This site on a DUF3168 domain-containing protein from Alphaproteobacteria poses a mixed chemical problem. Its strands expose hydrophobic side chains beside a glycine-rich stretch that offers little but backbone, and charged residues line the edges. A binder has to cover the nonpolar surface without burying charges that lack a partner.

Target sequence: MLDAIKDRLEARVPDFAGRIETAVDFTRLLKDRGLPQTSTAFVIPLGLQGQRANDATGIFSQVYSETIGVLLVARSHDQTGSRALGQLRPIIGQVLEALAGWSPGSPFGVFELRRGDLAGVGGGALFYMIEFSINDQLRITVQ

Starting minibinder, 86 residues: SQEERDRRAREEMRRLIREMRRGTREDPENAQEIFGEKLDRMIDLFNENRSAPVGYELFRELVFGLLSVLIEMLEAEFAREAREAQ

Structure prediction before any mutation:
């Protein structure tokens, strides 16, 4: 799933092509070098959660959700971050268009926007987190 | 209980973030090393709890806390550079 999301973003968000990384690369990069010098996006898996199961009428069904984050890092010389957010606005739109309502394939559902949060601003950098969830359904005919 | 273990993990993450912030602020010559050591501890805590209900929250706290400290370090560096350019 993460590789499909990365490939989708590489194809649909040209300003970040070649600068989309997974959570493992994100933490290593921050540990070794601090913040990236150029605008970068991170695809971050946030968890898989089961929802309430239903077993009425001889069919077991359970909805589960997977949540992912797209962390956008924008570099700007603006200390207040106003220009960095303006630079990110079209990119946020591209991410939304790439993922909202998109399915990575059958039998998955589609991604739903959960929230966007400003994660931080300062030192010539702005961090914006966009979170998506996708529900899928486990259906098993009970013997 | 799992709720108690989850609460302790959240509290430990916050403690590690406070220690990282304090250490990097109070010992600027060793700030990078302190940052790296505390970050390793924070990553380990997350991985130990990745599958628990709290895992999502721990990751968010890790990322937001980490960025908060990095931003403070960058702001201090910019302030020094601005003074030296005068």
């Amino acid at each position: 799933m993460l590789d499909a999301i990365k490939d989708r973003l590489e194809a649909r968000v040209p300003d970040f092509a070649g600068r989309i990384e997974t959570a493992v690369d994100f933490t290593r990069l921050l540990k070794d070098r601090g913040l990236p010098q150029t605008s970068t996006a991170f695809v971050i898996p946030l968890g898989l959660q089961g929802q309430r199961a239903n077993d009425a009428t001889g069919i077991f069904s359970q909805v589960y959700s997977e949540t992912i984050g797209v962390l956008l890092v924008a570099r700007s010389h603006d200390q207040t971050g106003s220009r960095a957010l303006g630079q990110l606005r079209p990119i946020i739109g591209q991410v939304l268009e790439a993922l909202a309502g998109w399915s990575p394939g059958s039998p998955f559902g589609v991604f739903e926007l959960r929230r966007g949060d400003l994660a931080g601003v300062g030192g010539g950098a702005l961090f914006y987190m966009i979170e998506f969830s996708i529900n899928d359904q486990l259906r098993i005919t009970v013997q | 209980s799992q709720e108690e273990r989850d609460r302790r993990a959240r509290e430990e993450m916050r403690r590690l973030i406070r220690e990282m912030r304090r250490g990097t602020r109070e010992d600027p010559e060793n700030a990078q090393e302190i940052f790296g050591e505390k970050l390793d501890r924070m990553i380990d805590l997350f991985n130990e709890n990745r599958s628990a209900p709290v895992g999502y929250e721990l990751f968010r706290e890790l990322v937001f806390g980490l960025l908060s400290v990095l931003i403070e370090m960058l702001e201090a560096e910019f302030a020094r550079e601005a003074r030296e350019a005068q």

Each mutant is compared with the parent sequence, meaning the best design so far, and mutations are always in the binder. All structures and outcomes are computed, and none is confirmed by experiment.

## Mutant 1

The variant with Val54 to Gly and Leu70 to Asp is predicted to bind worse and is dropped. Both positions lie in helix 3, where Val54 has no steady target contact and Leu70 rests on target Leu35. The mutant cannot be placed reliably. A carboxylate beside leucine or a helix-loosening glycine could be responsible.

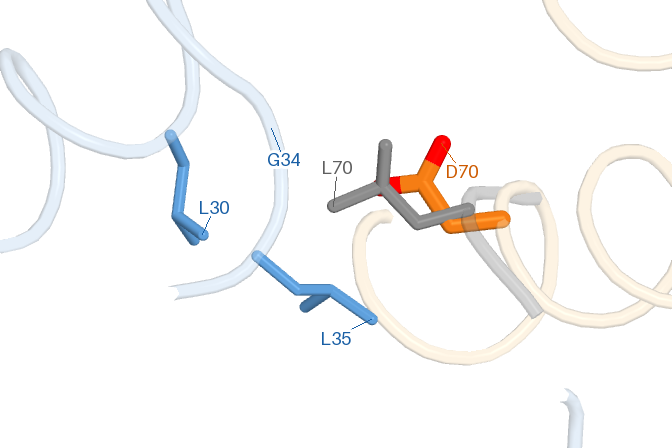
Leu70 to Asp overlaid on the parent pose, with the old side chain gray, the new one orange, and target Leu30, Gly34 and Leu35 blue. In every panel, a dashed line is a polar contact in that particular model; the text counts only contacts that most of the models share.

## Mutant 2

After Asp40 to Trp and Phe64 to Leu, the binder is expected to lose affinity. In the parent, Asp40 forms a salt bridge with target Lys31, and Phe64 covers target Ala119. The mutant's binding geometry is uncertain, and neither mutation can be blamed alone.

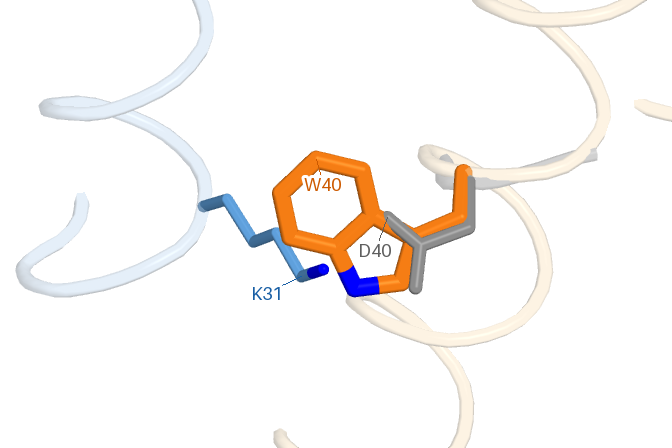
Asp40 to Trp overlaid on the parent pose, beside target Lys31.

## Mutant 3

For Glu75 to Leu, predicted binding deteriorates. Glu75 lies against target Gly122 and hydrogen-bonds to the backbone of target Gly123. Leucine's side chain cannot make that bond, but with no dependable model of the mutant complex, the cause stays open.

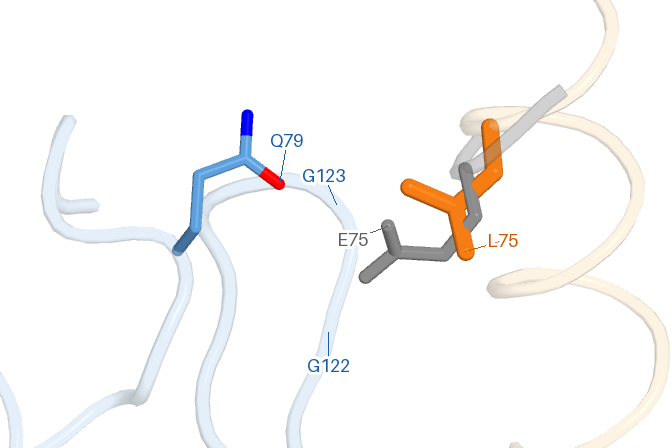
Glu75 to Leu overlaid on the parent pose, near target Gly122 and Gly123.

## Mutant 4

In silico, Phe78 to Arg should leave affinity about the same. Both side chains contact target Gly123. Arginine adds a hydrogen bond to that backbone, but binder Glu75 loses its own, and the new charge sits near target Arg75. These effects may cancel.

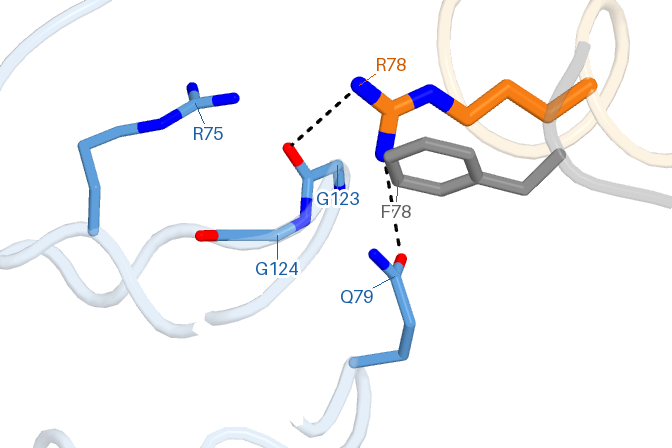
Phe78 to Arg, with target Arg75, Gln79 and Gly123.

## Mutant 5

The variant with Phe59 to Gly and Leu67 to Ile is predicted to bind far better and becomes the parent sequence. Phe59 packs against target Ile44 and Leu46, whereas glycine only grazes Leu46. Ile67 keeps leucine's contact with target Phe127 and adds target Leu71 and Ala119.

Elsewhere, binder Phe46 meets target Leu46, and binder Gln32 and Arg50 hydrogen-bond to the backbones of target Leu30 and Leu48, respectively. Binder Val63 leaves target Phe26, and binder Glu75 loses its backbone bond. Removing the ring may let the binder settle into a better fit, though the two mutations are not tested separately.

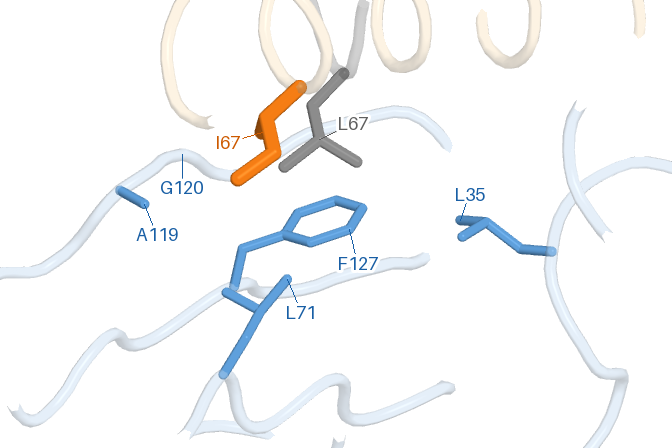
Leu67 to Ile, with target Leu71, Ala119 and Phe127.

## Mutant 6

After Ile71 to Lys, the binder shows a large loss in predicted affinity. Ile71 spans target Gly120, Val121, Gly122 and Phe127, while lysine keeps only Val121 and Gly122. A flexible, charged side chain is probably a poor cover for this uncharged patch.

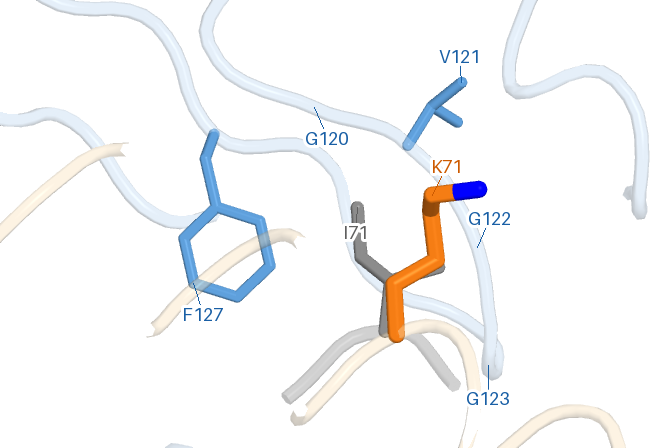
Ile71 to Lys, with target Gly120 through Gly123 and Phe127.

## Mutant 7

For Phe64 to Asn, modelled binding weakens. The ring lies across target Asp117, Ala119 and Met129, but asparagine scarcely reaches Ala119. Binder Gln32 and Tyr56 also lose hydrogen bonds. The small target alanine seems to leave room that a broad nonpolar side chain fills well.

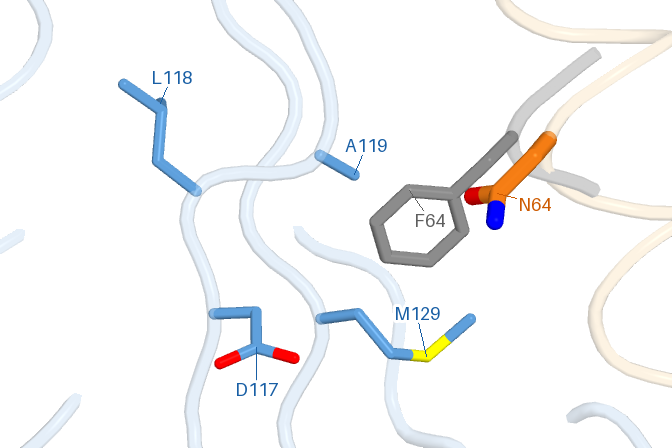
Phe64 to Asn, with target Asp117, Ala119 and Met129.

## Mutant 8

In silico, Gln32 to Glu with Gly55 to Tyr should lower affinity sharply. Position 32 trades hydrogen bonds to the backbone of target Leu30 and Lys31 for a salt bridge with target Arg33. Gly55 only brushes target Leu46, while tyrosine presses on target Gly47. Binder Phe46 and Arg50 lose their hold on that same strand, so the added bulk may wedge it away, although the glutamate could also contribute.

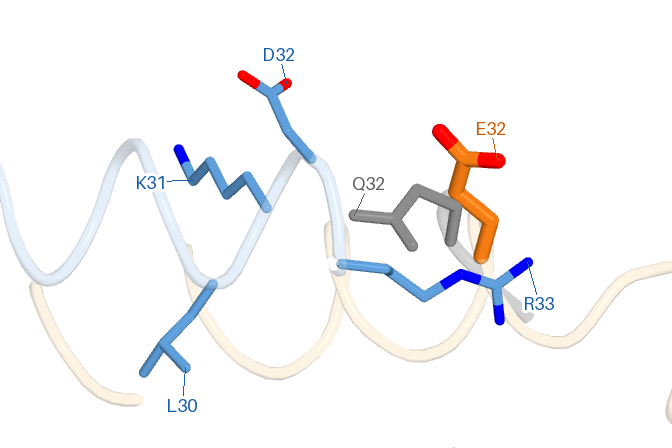
Gln32 to Glu, with target Leu30, Lys31 and Arg33.

## Mutant 9

The Val63 to Ala variant is predicted to bind far worse and is dropped. Valine sits against target Ile44 and Met129, whereas alanine makes only glancing contact with target Phe26 and Met129. The shorter side chain probably leaves a hydrophobic gap, which a new contact between binder Ser51 and target Leu48 does not offset.

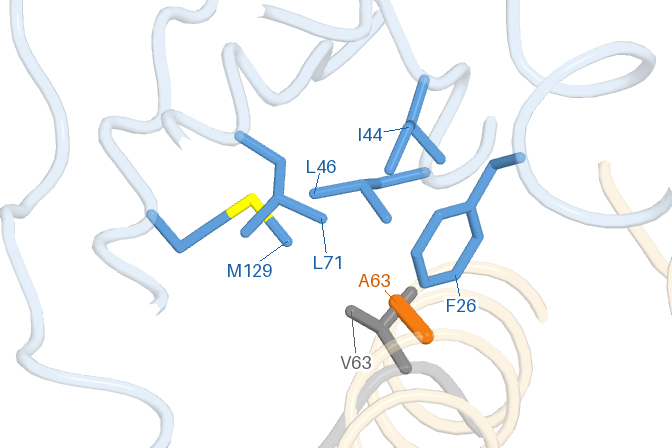
Val63 to Ala, with target Phe26, Ile44 and Met129.

## Mutant 10

After Ile71 to Phe, the binder is expected to lose affinity. The ring touches the same target residues as isoleucine, but other contacts shift. Binder Val63 and Ile67 gain target Phe26, while binder Ile43 and Leu74 lose target Thr27 and Gly123, respectively. Together with the lysine result, this suggests that position 71 depends on shape as well as hydrophobicity.

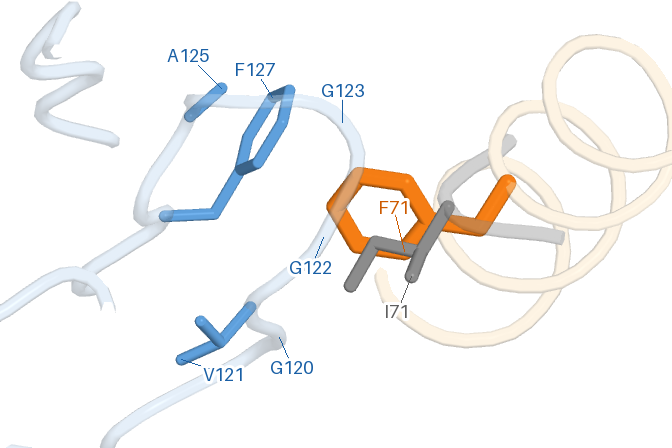
Ile71 to Phe, with target Gly120 through Gly123 and Phe127.

## Mutant 11

For Phe35 to Tyr with Ser51 to Asn, predicted binding deteriorates. Position 35 exchanges packing against target Leu30 for a hydrogen bond to its backbone, and position 51 stays at the fringe of target Leu48. Binder Phe64 loses target Asp117. The new bond may not repay the cost of removing water from a hydroxyl, but neither mutation is isolated.

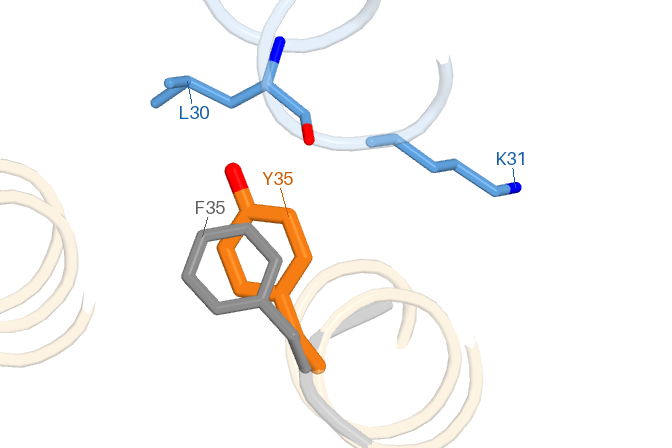
Phe35 to Tyr, with target Leu30 and Lys31.

## Mutant 12

In silico, Asp40 to Gln with Val63 to Phe should barely alter affinity. The salt bridge to target Lys31 disappears. Phe63 keeps target Ile44 and exchanges target Met129 for Ala23 and Phe26. Position 63 seems to tolerate growth better than shrinkage, though opposing effects of the two mutations could be hidden here.

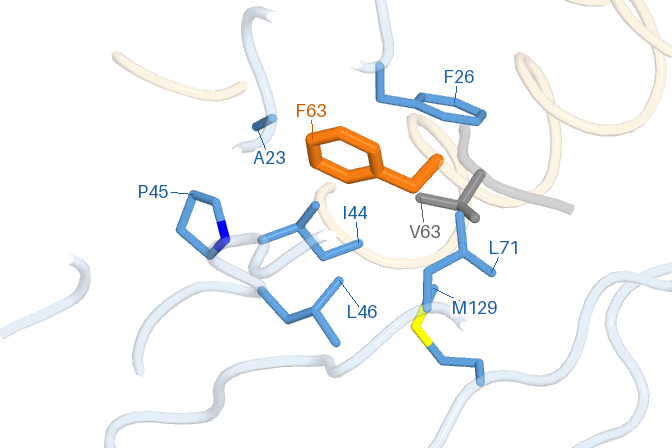
Val63 to Phe, with target Ala23, Phe26, Ile44 and Met129.

## Mutant 13

The variant with Arg60 to Lys and Leu74 to Phe is predicted to bind far worse and is dropped. Lysine keeps the salt bridges to target Asp117 and Glu131 but no longer packs against target Arg115, whose like charge remains close. Phe74 keeps target Leu35 and swaps target Gly123 for Gly34. Binder Tyr56 and Phe78 also lose target Arg114 and Gly123, respectively. Either mutation could be at fault, so conserving charge and hydrophobicity does not guarantee a fit.

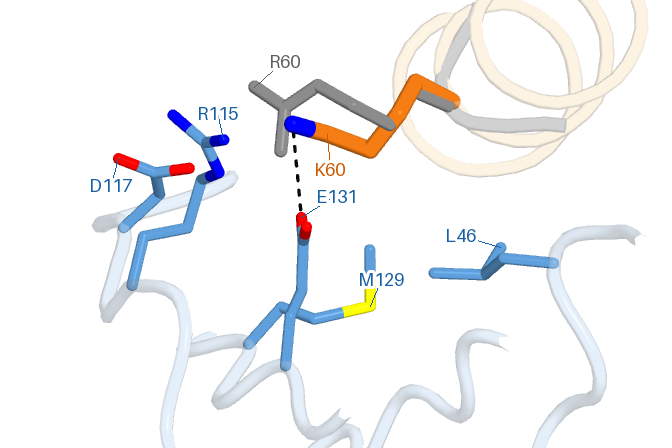
Arg60 to Lys, with target Arg115, Asp117 and Glu131.

## Mutant 14

After Leu66 to Asn, predicted affinity stays level with the parent sequence. Leucine contacts target Phe26, while asparagine lies against target Leu30. Binder Val63 and Ile67 take up contact with that phenylalanine, which may be why the leucine is dispensable.

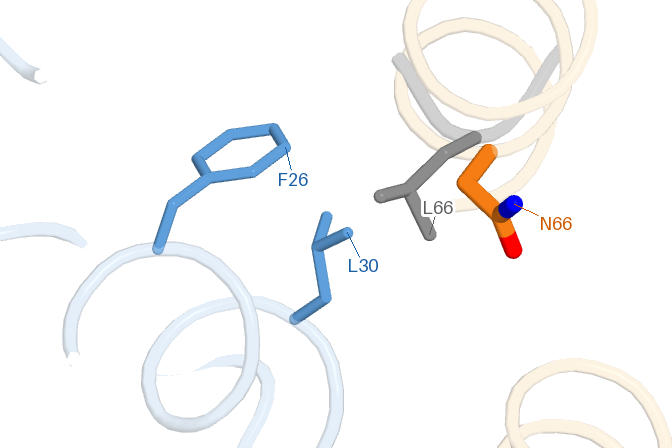
Leu66 to Asn, with target Phe26 and Leu30.

## Mutant 15

For Arg50 to Met with Phe78 to Glu, computed binding is essentially unchanged. The hydrogen bond from position 50 to target Leu48 joins two backbones and survives the change of side chain. Glu78 loses the ring's contact with target Gln79 but still touches target Gly123.

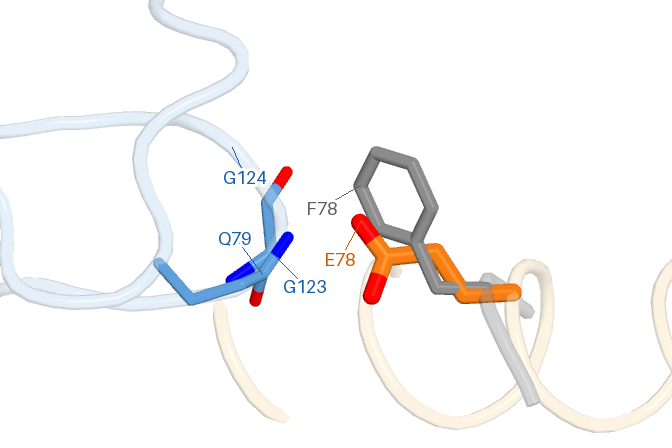
Phe78 to Glu, with target Gln79, Gly123 and Gly124.

## Mutant 16

In silico, Leu66 to Ala should raise affinity, and this mutant becomes the parent sequence. Alanine gives up target Phe26 and only skims target Leu30. The gains lie elsewhere: binder Gln32 meets target Arg33, and binder loop residues Ser51 and Ala52 hydrogen-bond to target Leu48 and Gln49, respectively. Since the midsized asparagine brings no benefit, a small side chain may be what lets the surfaces close together.

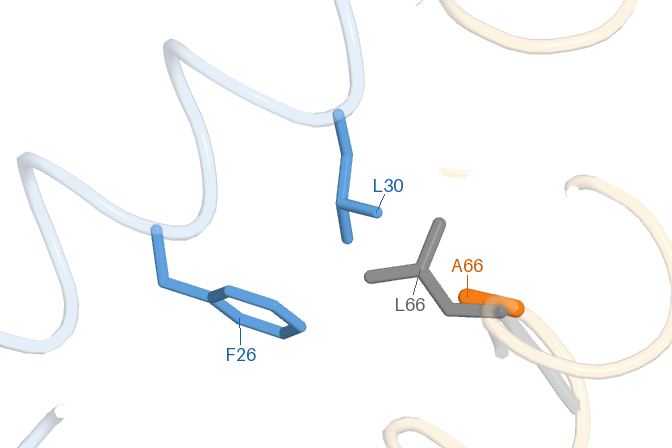
Leu66 to Ala, with target Phe26 and Leu30.

## Mutant 17

The Leu70 to Phe variant shows neither gain nor loss in predicted binding and is not kept. Leucine lightly touches target Leu30, Arg33 and Leu35, while the ring sits more firmly on target Leu30, Gly34 and Leu35. Binder Asp40 gains a salt bridge to target Arg28, but binder Phe35 and Leu39 lose target Leu30. The ring appears mainly to redistribute contacts.

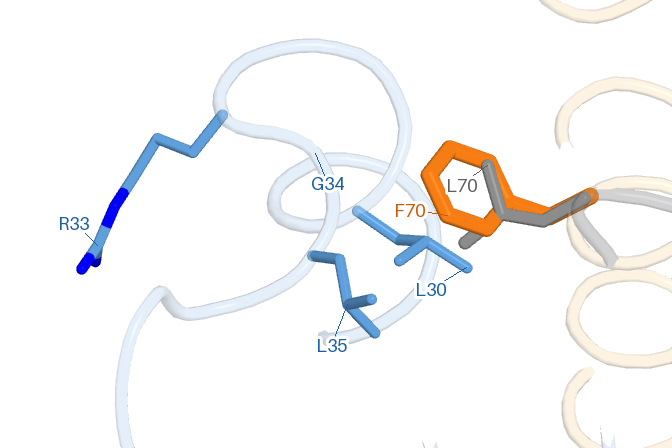
Leu70 to Phe, with target Leu30, Arg33, Gly34 and Leu35.

## What this target wants from a binder

The best design overall is mutant 16, which carries Phe59 to Gly, Leu66 to Ala and Leu67 to Ile. It is predicted to bind far better than the start, with a confidently modelled interface.

Final sequence: SQEERDRRAREEMRRLIREMRRGTREDPENAQEIFGEKLDRMIDLFNENRSAPVGYELGRELVFGAISVLIEMLEAEFAREAREAQ

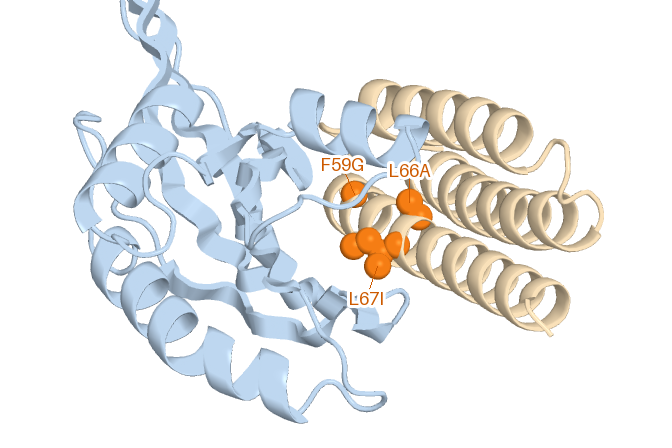
The final complex, with the target pale blue, the binder pale orange and the side chains that differ from the start as orange spheres.

The predictions favor a closely fitted nonpolar face on binder helix 3. Position 63 needs at least the bulk of valine against target Ile44 and Met129, and position 64 suits phenylalanine over target Ala119. Isoleucine at 71 covers the target's glycine-rich strand better than lysine or phenylalanine. Beside these anchors, the predictions favor small residues: alanine at 66, and glycine at 59 in combination with isoleucine at 67.

Polar contacts frame this face. Binder Arg60 pairs with target Asp117 and Glu131, and binder Tyr56 hydrogen-bonds to the latter. Binder Gln32, Glu75 and the loop from 50 to 52 add hydrogen bonds, largely to target backbone. The binder's side chains at 50 and 78 appear tolerant, and position 70 accepts leucine or phenylalanine.

The predictions disfavor alanine at binder position 63, asparagine at 64, lysine or phenylalanine at 71, and leucine at 75. Bulk at 55, lysine at 60 and aspartate at 70 also deserve caution, although each fares poorly only in the company of another mutation and is never tested alone.